The target was transcription elongation factor GreA from Actinomycetes.

Target sequence: MEQEEKVVLLTQEAYDKMKEELAHREGEYRDEITERIAAARAEGDLSENGGYQAAREEQSKNEGRINELIVKLRNAKIIEAPKAGEVGNGSLVTIELGGNEMQYVIGSRDITVATDYDVISPESPIGGAIIGHKVGDVVTYKAPNGREISVTIKESEPLN

Starting minibinder sequence: SRLRRYKNKKGDSPAQAAINVLIILQYGVGAGLSPEEEQREKDYYAQYSDEELEDMVLYFLANN

Structure prediction before any mutation:
């Protein structure tokens, strides 16, 4: 039996939030879904019961997420927050392109699940070009159309 | 919207700043667009929502 076990890099805060979500989904939320299914069954005609079908769909989604969280937490490796002034995994970065500033978080979706910022992977073209650089650095990345664009790192702070 | 995090020194709106970025990504800085051509591109992108503009910028930055 070969299951690919990917290490999941998480900040302590992201890890703790995942643990809270798992506890909720395994506990109160699972019980609520079970009660909705039971109530729908008591009405007698399951084949045409939209409430039953919706509750079963939500059950499937919840159980899938529970399994995903268990696997991620089991394979988690806690990483340090990035240093201020240096772009790292979990940084909130302000970049400048042609005189226009914009903000992104650099990191995986798992680290940044609780943020309103757009998240860019360190493995993406722009993420790879800026990771490890310091405030004040100017880097070049290649846009999909082949153009090379200069990007200046204006600010970089840990997200949390 | 996420565009509130876009700005420039000209004082353009966040949406206008994002449109400037899209034009730069498409044509480069100093691409030689006439004032009329540049305005046409701005008018074209102005039809998109803030979310669509941000998604377009993100596509260029994060996709290859």
């Amino acid at each position: 039996m070969e299951q690919e076990e990917k290490v999941v890099l998480l900040t302590q805060e992201a890890y703790d939030k995942m643990k809270e979500e798992l506890a909720h989904r395994e506990g109160e939320y699972r019980d609520e879904i079970t009660e909705r299914i039971a109530a729908a069954r008591a009405e007698g005609d399951l084949s045409e019961n939209g409430g039953y079908q919706a509750a079963r769909e939500e059950q499937s989604k919840n159980e899938g997420r529970i399994n995903e969280l268990i696997v991620k937490l089991r394979n988690a490796k806690i990483i340090e927050a990035p240093k201020a002034g240096e772009v790292g995994n979990g940084s909130l970065v302000t970049i400048e392109l042609g005189g226009n500033e914009m903000q992104y978080v650099i990191g995986s979706r798992d680290i940044t699940v609780a943020t309103d910022y757009d998240v860019i992977s360190p493995e993406s073209p722009i993420g790879g070009a800026i990771i490890g650089h310091k405030v004040g650095d100017v880097v070049t990345y290649k846009a999909p159309n082949g153009r090379e664009i200069s990007v200046t790192i204006k600010e970089s702070e840990p997200l949390n | 919207s996420r565009l509130r995090r876009y700005k420039n020194k000209k004082g353009d709106s966040p949406a206008q700043a994002a449109i400037n970025v899209l034009i730069i990504l498409q044509y480069g800085v100093g691409a030689g667009l006439s004032p009329e051509e540049e305005q046409r591109e701005k008018d074209y992108y102005a039809q998109y929502s803030d979310e669509e503009l941000e998604d377009m910028v993100l596509y260029f930055l994060a996709n290859n």

Every gain, loss and unchanged result here, like every structure, was computed rather than measured.

## Design 1: position 20

We begin with arginine in place of Asn20, a residue in the binder's first helix that only grazed the target's Asn100. This design ranked far worse than the start. No reliable bound arrangement emerged, so we can only guess that a long, charged side chain did not fit there.

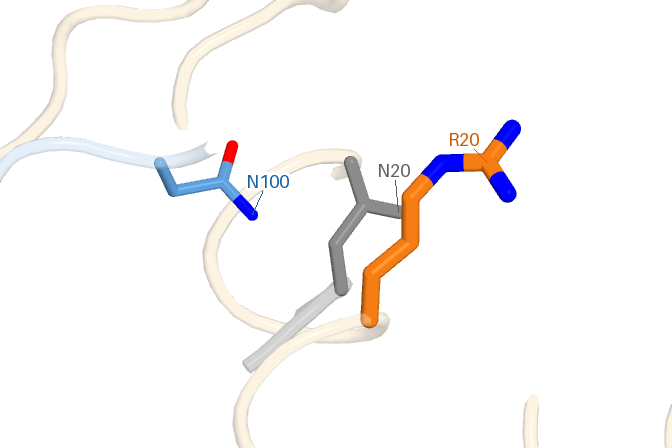
Arginine (orange) in place of the binder's Asn20 (gray), with the target's Asn100 (blue). In every panel, a dashed line is a polar contact in that particular model; the discussion ignores those that don't recur across predictions.

## Design 2: positions 6, 25 and 58

Next came leucine in place of Tyr6, tryptophan in place of Leu25 and proline in place of Leu58. On the target, the first had touched Met102 and Tyr104, the second Tyr141 and Asn145, and the third Tyr104 and Ile120. Predicted affinity was far lower, and the binder could not be placed with confidence. Proline inside a helix is a natural suspect, but no single edit can be blamed.

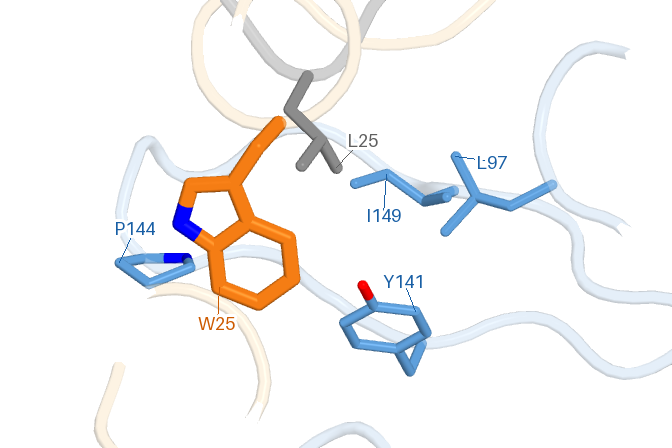
Tryptophan in place of Leu25, with the target's Leu97, Tyr141, Pro144 and Ile149.

## Design 3: position 61

Now consider arginine in place of Leu61. This leucine, in the binder's third helix, had rested against the target's Tyr104, Ile126 and Tyr141. The edit was predicted to weaken binding greatly. There was no trustworthy complex to inspect, though burying a charge among such hydrophobic neighbours was probably costly.

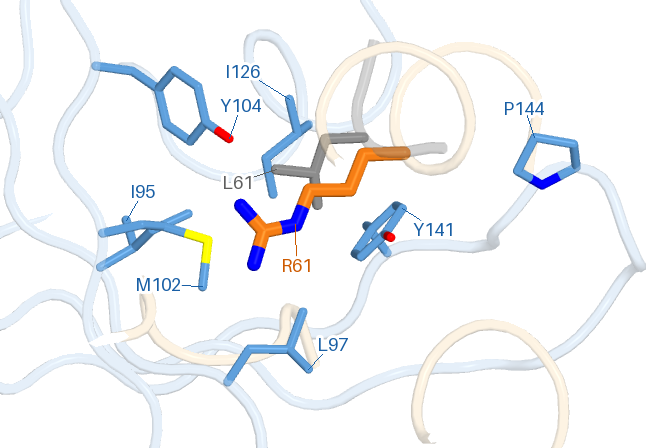
Arginine in place of Leu61, overlaid on the earlier pose, with the target's Tyr104, Ile126 and Tyr141.

## Design 4: position 17

Serine went in place of Ala17, which had lightly brushed the target's Asn100. Predicted affinity hardly moved, and the start remained the running best. Serine made the same faint contact, suggesting that its hydroxyl added little.

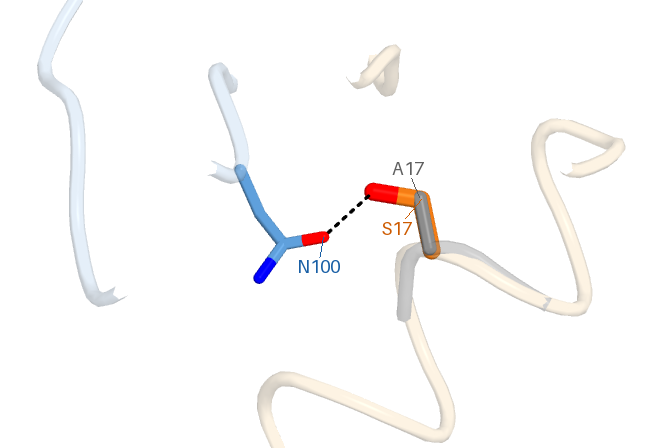
Serine in place of Ala17, with the target's Asn100.

## Design 5: position 21

One helical turn along, isoleucine stood in place of Val21, which had leaned on the target's Asn100 and Met102. The design ranked about the same and was not kept. Isoleucine held both contacts, so an extra carbon seemed tolerable, although the binder's Leu25 shifted from the target's Tyr141 to its Leu97.

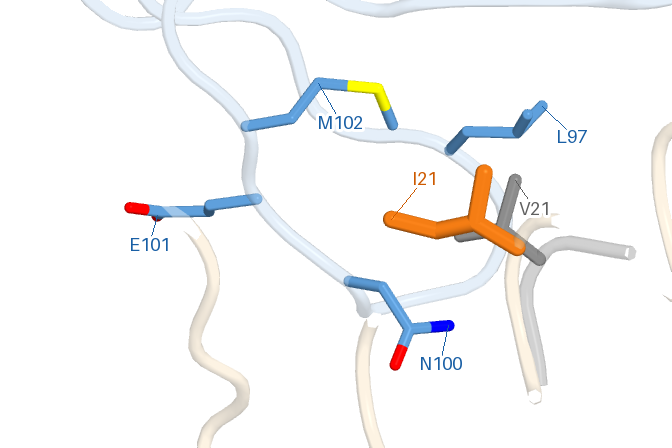
Isoleucine in place of Val21, with the target's Leu97, Asn100 and Met102.

## Design 6: position 29

Then came glutamine in place of Val29, a binder loop residue with no steady partner on the target. This was predicted to boost binding, and the design became the running best. Glutamine hydrogen-bonded to the backbone of the target's Ser150, while the binder's Tyr27 lost its backbone bond to the target's Arg147. A longer, polar side chain could presumably satisfy an exposed strand backbone as valine could not.

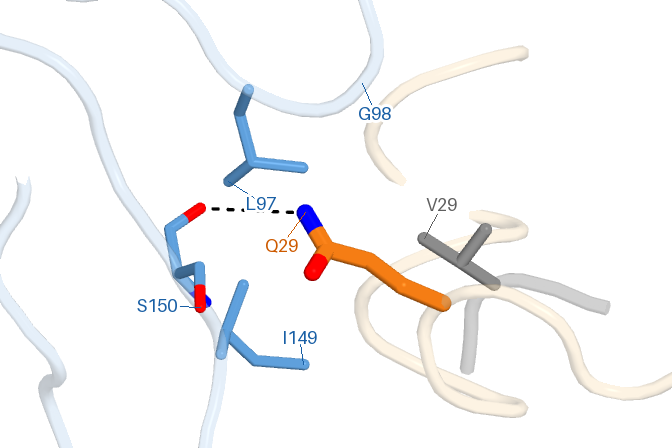
Glutamine in place of Val29, with the target's Ile149 and Ser150.

## Design 7: position 8

With Gln29 carried forward, the binder received valine in place of Asn8, which had touched and hydrogen-bonded to the target's Asn100. Predicted binding was essentially unchanged, and asparagine stayed. Valine scarcely reached that partner, but the binder's Lys9 gained contacts with the target's Gly99 and Asn100, perhaps compensating.

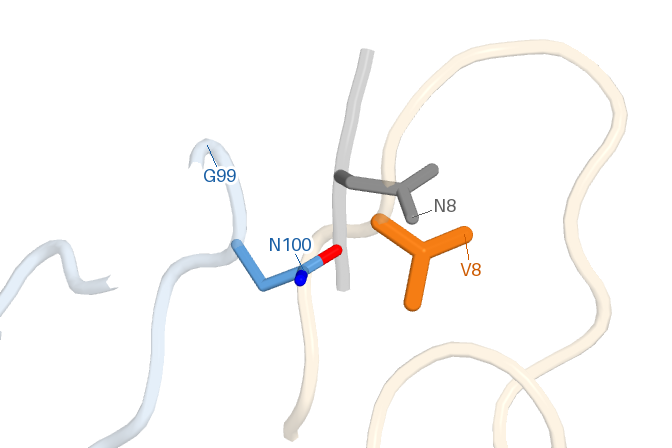
Valine in place of Asn8, with the target's Gly99 and Asn100.

## Design 8: positions 17, 57 and 62

This design combined valine in place of Ala17, isoleucine in place of Val57 and glutamate in place of Ala62. The old residues had only skimmed the target, at Asn100, Tyr104 and Ser124 through Ile126, respectively. It ranked better, and all three edits entered the running best.

Val17 now sat firmly against the target's Asn100, while the other two still made light contact. The binder's Gln29 also settled onto the target's Ile149 and Ser150. A closer overall fit may explain the gain, but the credit cannot be divided.

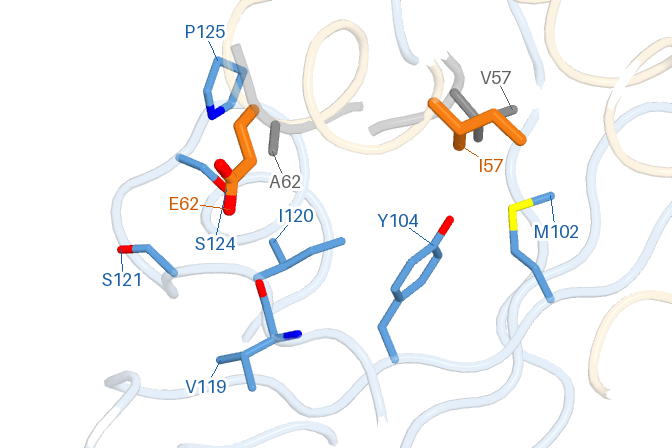
Glutamate in place of Ala62 and isoleucine in place of Val57, with the target's Met102, Tyr104, Ser124 and Pro125.

## Design 9: position 30

Here we had aspartate in place of Gly30, whose backbone had hydrogen-bonded to the target's Arg147. The ranking held level, so glycine was retained. Aspartate made no lasting contact, even with that oppositely charged arginine, and the lost bond apparently mattered little.

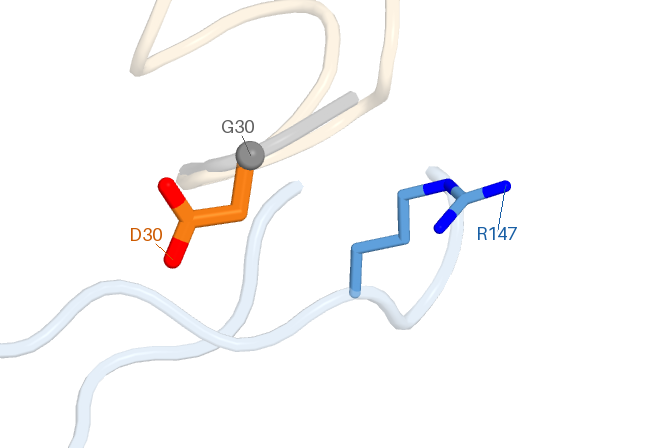
Aspartate in place of Gly30, with the target's Arg147.

## Design 10: position 24

Back in the first helix, tryptophan went in place of Ile24, which had lain against the target's Leu97 and Ile149. The edit was predicted to diminish binding and was dropped. Tryptophan kept those partners and added Gly98 and Arg147, but the binder's Asn20, Val21 and Leu25 each lost contacts. The bulky ring probably disturbed its neighbours' fit.

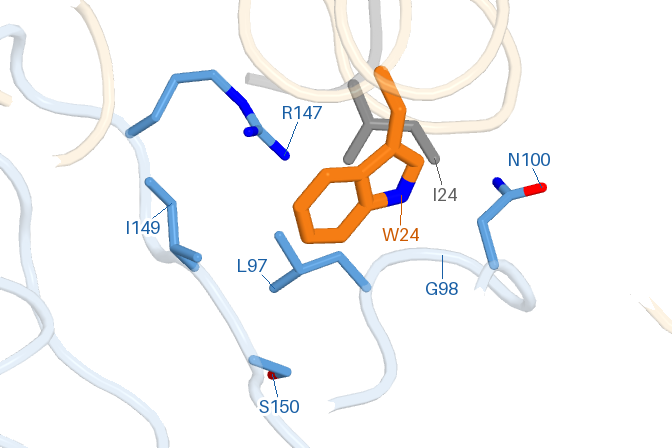
Tryptophan in place of Ile24, with the target's Leu97, Gly98, Arg147 and Ile149.

## Design 11: position 58

What about lysine in place of Leu58, which had nestled against the target's Tyr104, Asp118 and Ile120? Predicted affinity was lower, and leucine stayed. Lysine traded that packing for a hydrogen bond to the backbone of the target's Val119, apparently a poor exchange on a largely hydrophobic patch.

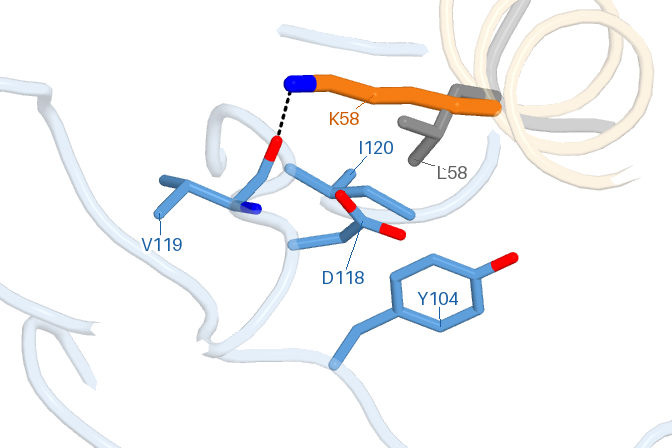
Lysine in place of Leu58, with the target's Tyr104, Asp118, Val119 and Ile120.

## Design 12: position 7

Arginine then stood in place of Lys7, which had touched the target's Glu101 and paired with it backbone to backbone. This ranked about level with the running best and was not adopted. Arginine preserved the pairing and formed a salt bridge, whose benefit may have been offset by packing lost at the binder's Arg2 and Asn8.

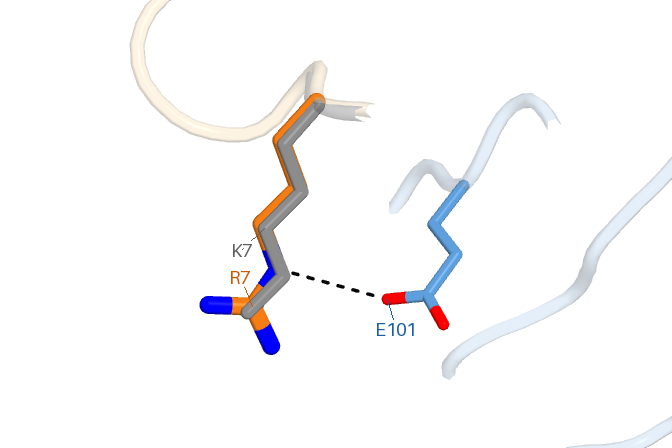
Arginine in place of Lys7, with the target's Glu101.

## Design 13: positions 31, 58 and 64

The edits were leucine in place of Ala31, methionine in place of Leu58 and isoleucine in place of Asn64. On the target, the first had grazed Arg147, the second had covered Tyr104, Asp118 and Ile120, and the third had met Tyr141. Predicted affinity stayed much the same, and none was kept.

The new leucine remained peripheral, methionine gave up only the target's Ile120, and isoleucine moved to its Pro144. Unlike lysine, methionine seemed to preserve enough hydrophobic packing.

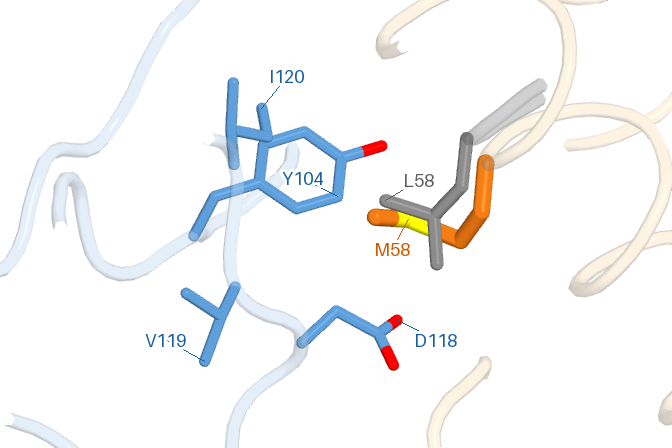
Methionine in place of Leu58, with the target's Tyr104, Asp118 and Ile120.

## Design 14: position 62

Next was serine in place of Glu62, which had loosely bordered the target from Val119 to Ser121 and at Ser124 and Pro125. There was no clear change in predicted binding, so glutamate remained. Serine's contacts were also faint, suggesting that this position did not need a charge.

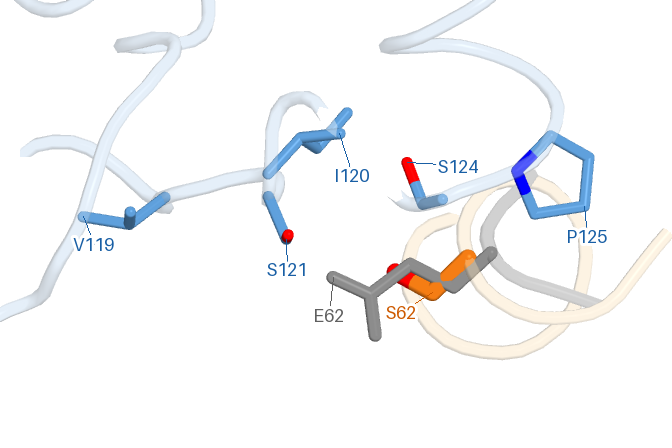
Serine in place of Glu62, with the target's Ile120, Ser124 and Pro125.

## Design 15: position 21

Now take tyrosine in place of Val21, which by then touched the target's Leu97, Asn100 and Met102. The design ranked far worse and was set aside. Tyrosine left the target's Asn100 and reached its Tyr104, while the binder's Leu25, Phe60 and Leu61 lost interactions with the target's Tyr141. A site that had accepted isoleucine probably could not house an aromatic ring without rearranging.

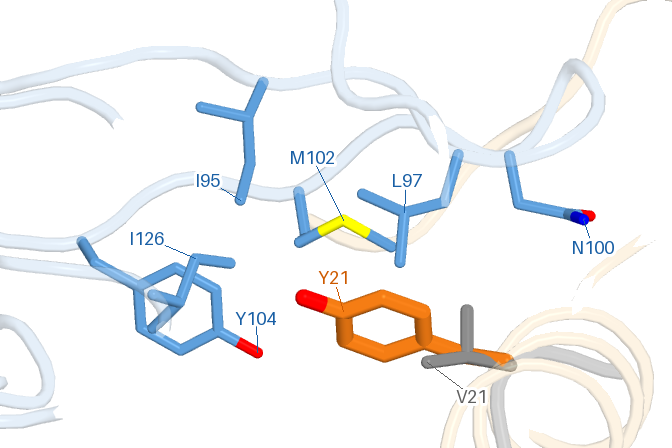
Tyrosine in place of Val21, with the target's Leu97, Asn100, Met102 and Tyr104.

## Design 16: positions 2, 25 and 64

This one carried histidine in place of Arg2, tyrosine in place of Leu25 and leucine in place of Asn64. The arginine had formed a salt bridge with the target's Asp118, and the others had touched its Tyr141. Together the edits were predicted to weaken binding, and none was retained.

Histidine exchanged the salt bridge for hydrogen bonds, tyrosine added the target's Leu97 and Ile149, and leucine moved to its Pro144. The binder's Gln29 and Gly30 lost backbone bonds. The missing charge or the loosened loop could have been responsible, but no edit was tested alone.

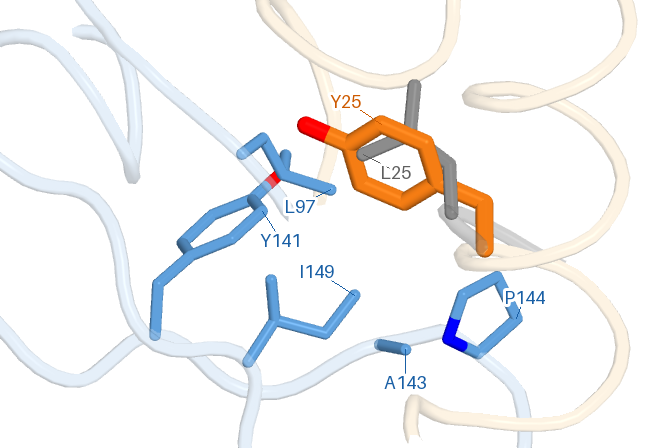
Tyrosine in place of Leu25, with the target's Leu97, Tyr141 and Ile149.

## Design 17: position 6

Histidine went in place of Tyr6, which had rested on the target's Met102 and hydrogen-bonded to its Tyr104. Predicted affinity was higher, making this the running best. Histidine kept the methionine contact without the hydrogen bond. The binder's Glu54 now bonded to the target's Tyr104, and the binder's Ile57 closed onto the target's Met102. The smaller ring may have made room for the third helix, although the binder's Arg2 and Leu61 lost some packing.

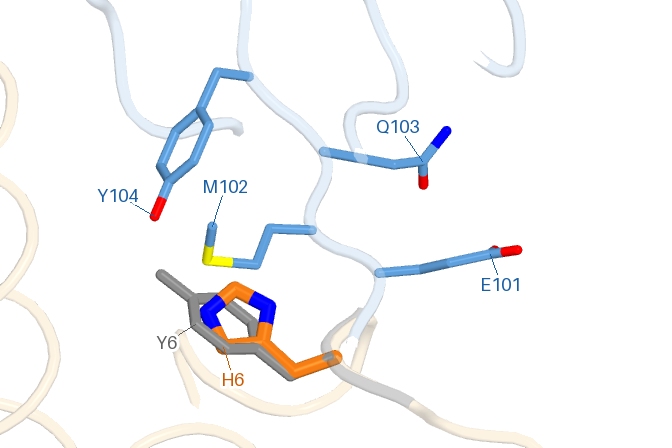
Histidine in place of Tyr6, with the target's Met102 and Tyr104.

## Design 18: position 61

Then came asparagine in place of Leu61, which had pressed against the target's Tyr104 and Ile126, with backbone bonds to Ile126 and Tyr141. It ranked worse, and leucine stayed. Asparagine hydrogen-bonded to the target's Ser124 and Ile126 backbone but let go of both tyrosines. As with arginine, a polar side chain seemed ill suited to this hydrophobic site.

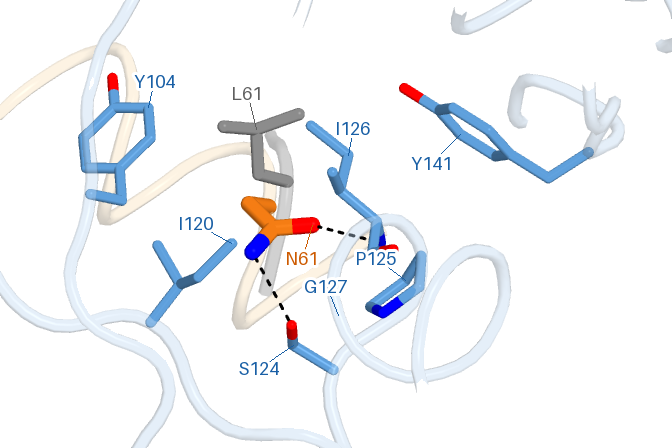
Asparagine in place of Leu61, with the target's Tyr104, Ser124, Ile126 and Tyr141.

## Design 19: position 17

Asparagine also went in place of Val17, which had sat against the target's Asn100. This was predicted to diminish binding sharply, and valine was kept. The local contact survived, while the binder's distant Arg4 and Arg5 lost salt bridges to the target's Asp116. Serine had been tolerated here earlier, so neither polarity alone nor the local contacts explained so large a drop.

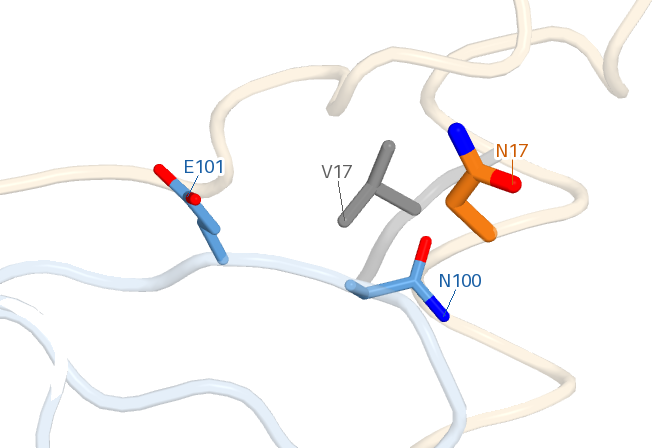
Asparagine in place of Val17, with the target's Asn100 and Glu101.

## The overall picture

The best of the series was design 17, which ranked far better than the start and had a confidently predicted interface. It carried the edits that gave the binder His6, Val17, Gln29, Ile57 and Glu62.

Final sequence: SRLRRHKNKKGDSPAQVAINVLIILQYGQGAGLSPEEEQREKDYYAQYSDEELEDMILYFLENN

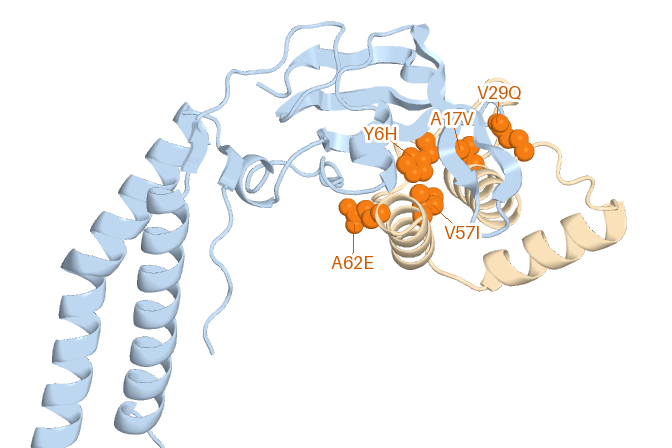
The final complex, with the target pale blue, the binder pale orange and side chains that differ from the start as orange spheres.

So what did GreA want from a binder? The predictions favored moderately sized hydrophobic side chains at binder positions 21, 24, 25, 58 and 61, covering the target's Leu97, Met102, Tyr104, Ile120, Ile126, Tyr141 and Ile149. Around that core, they favored the binder's Val17 and Asn20 beside the target's Asn100, histidine at position 6, and glutamine at 29 to reach the target's strand backbone. In the best model, binder arginines at 2, 4 and 5 paired with the target's Asp116 and Asp118, while binder positions 7, 8, 30 and 62 had each tolerated a change.

The predictions disfavored large aromatic rings at binder positions 21 and 24, charged or polar replacements at 58 and 61, arginine at 20 and asparagine at 17. Above all, they favored an intact hydrophobic core over new contacts made at its expense.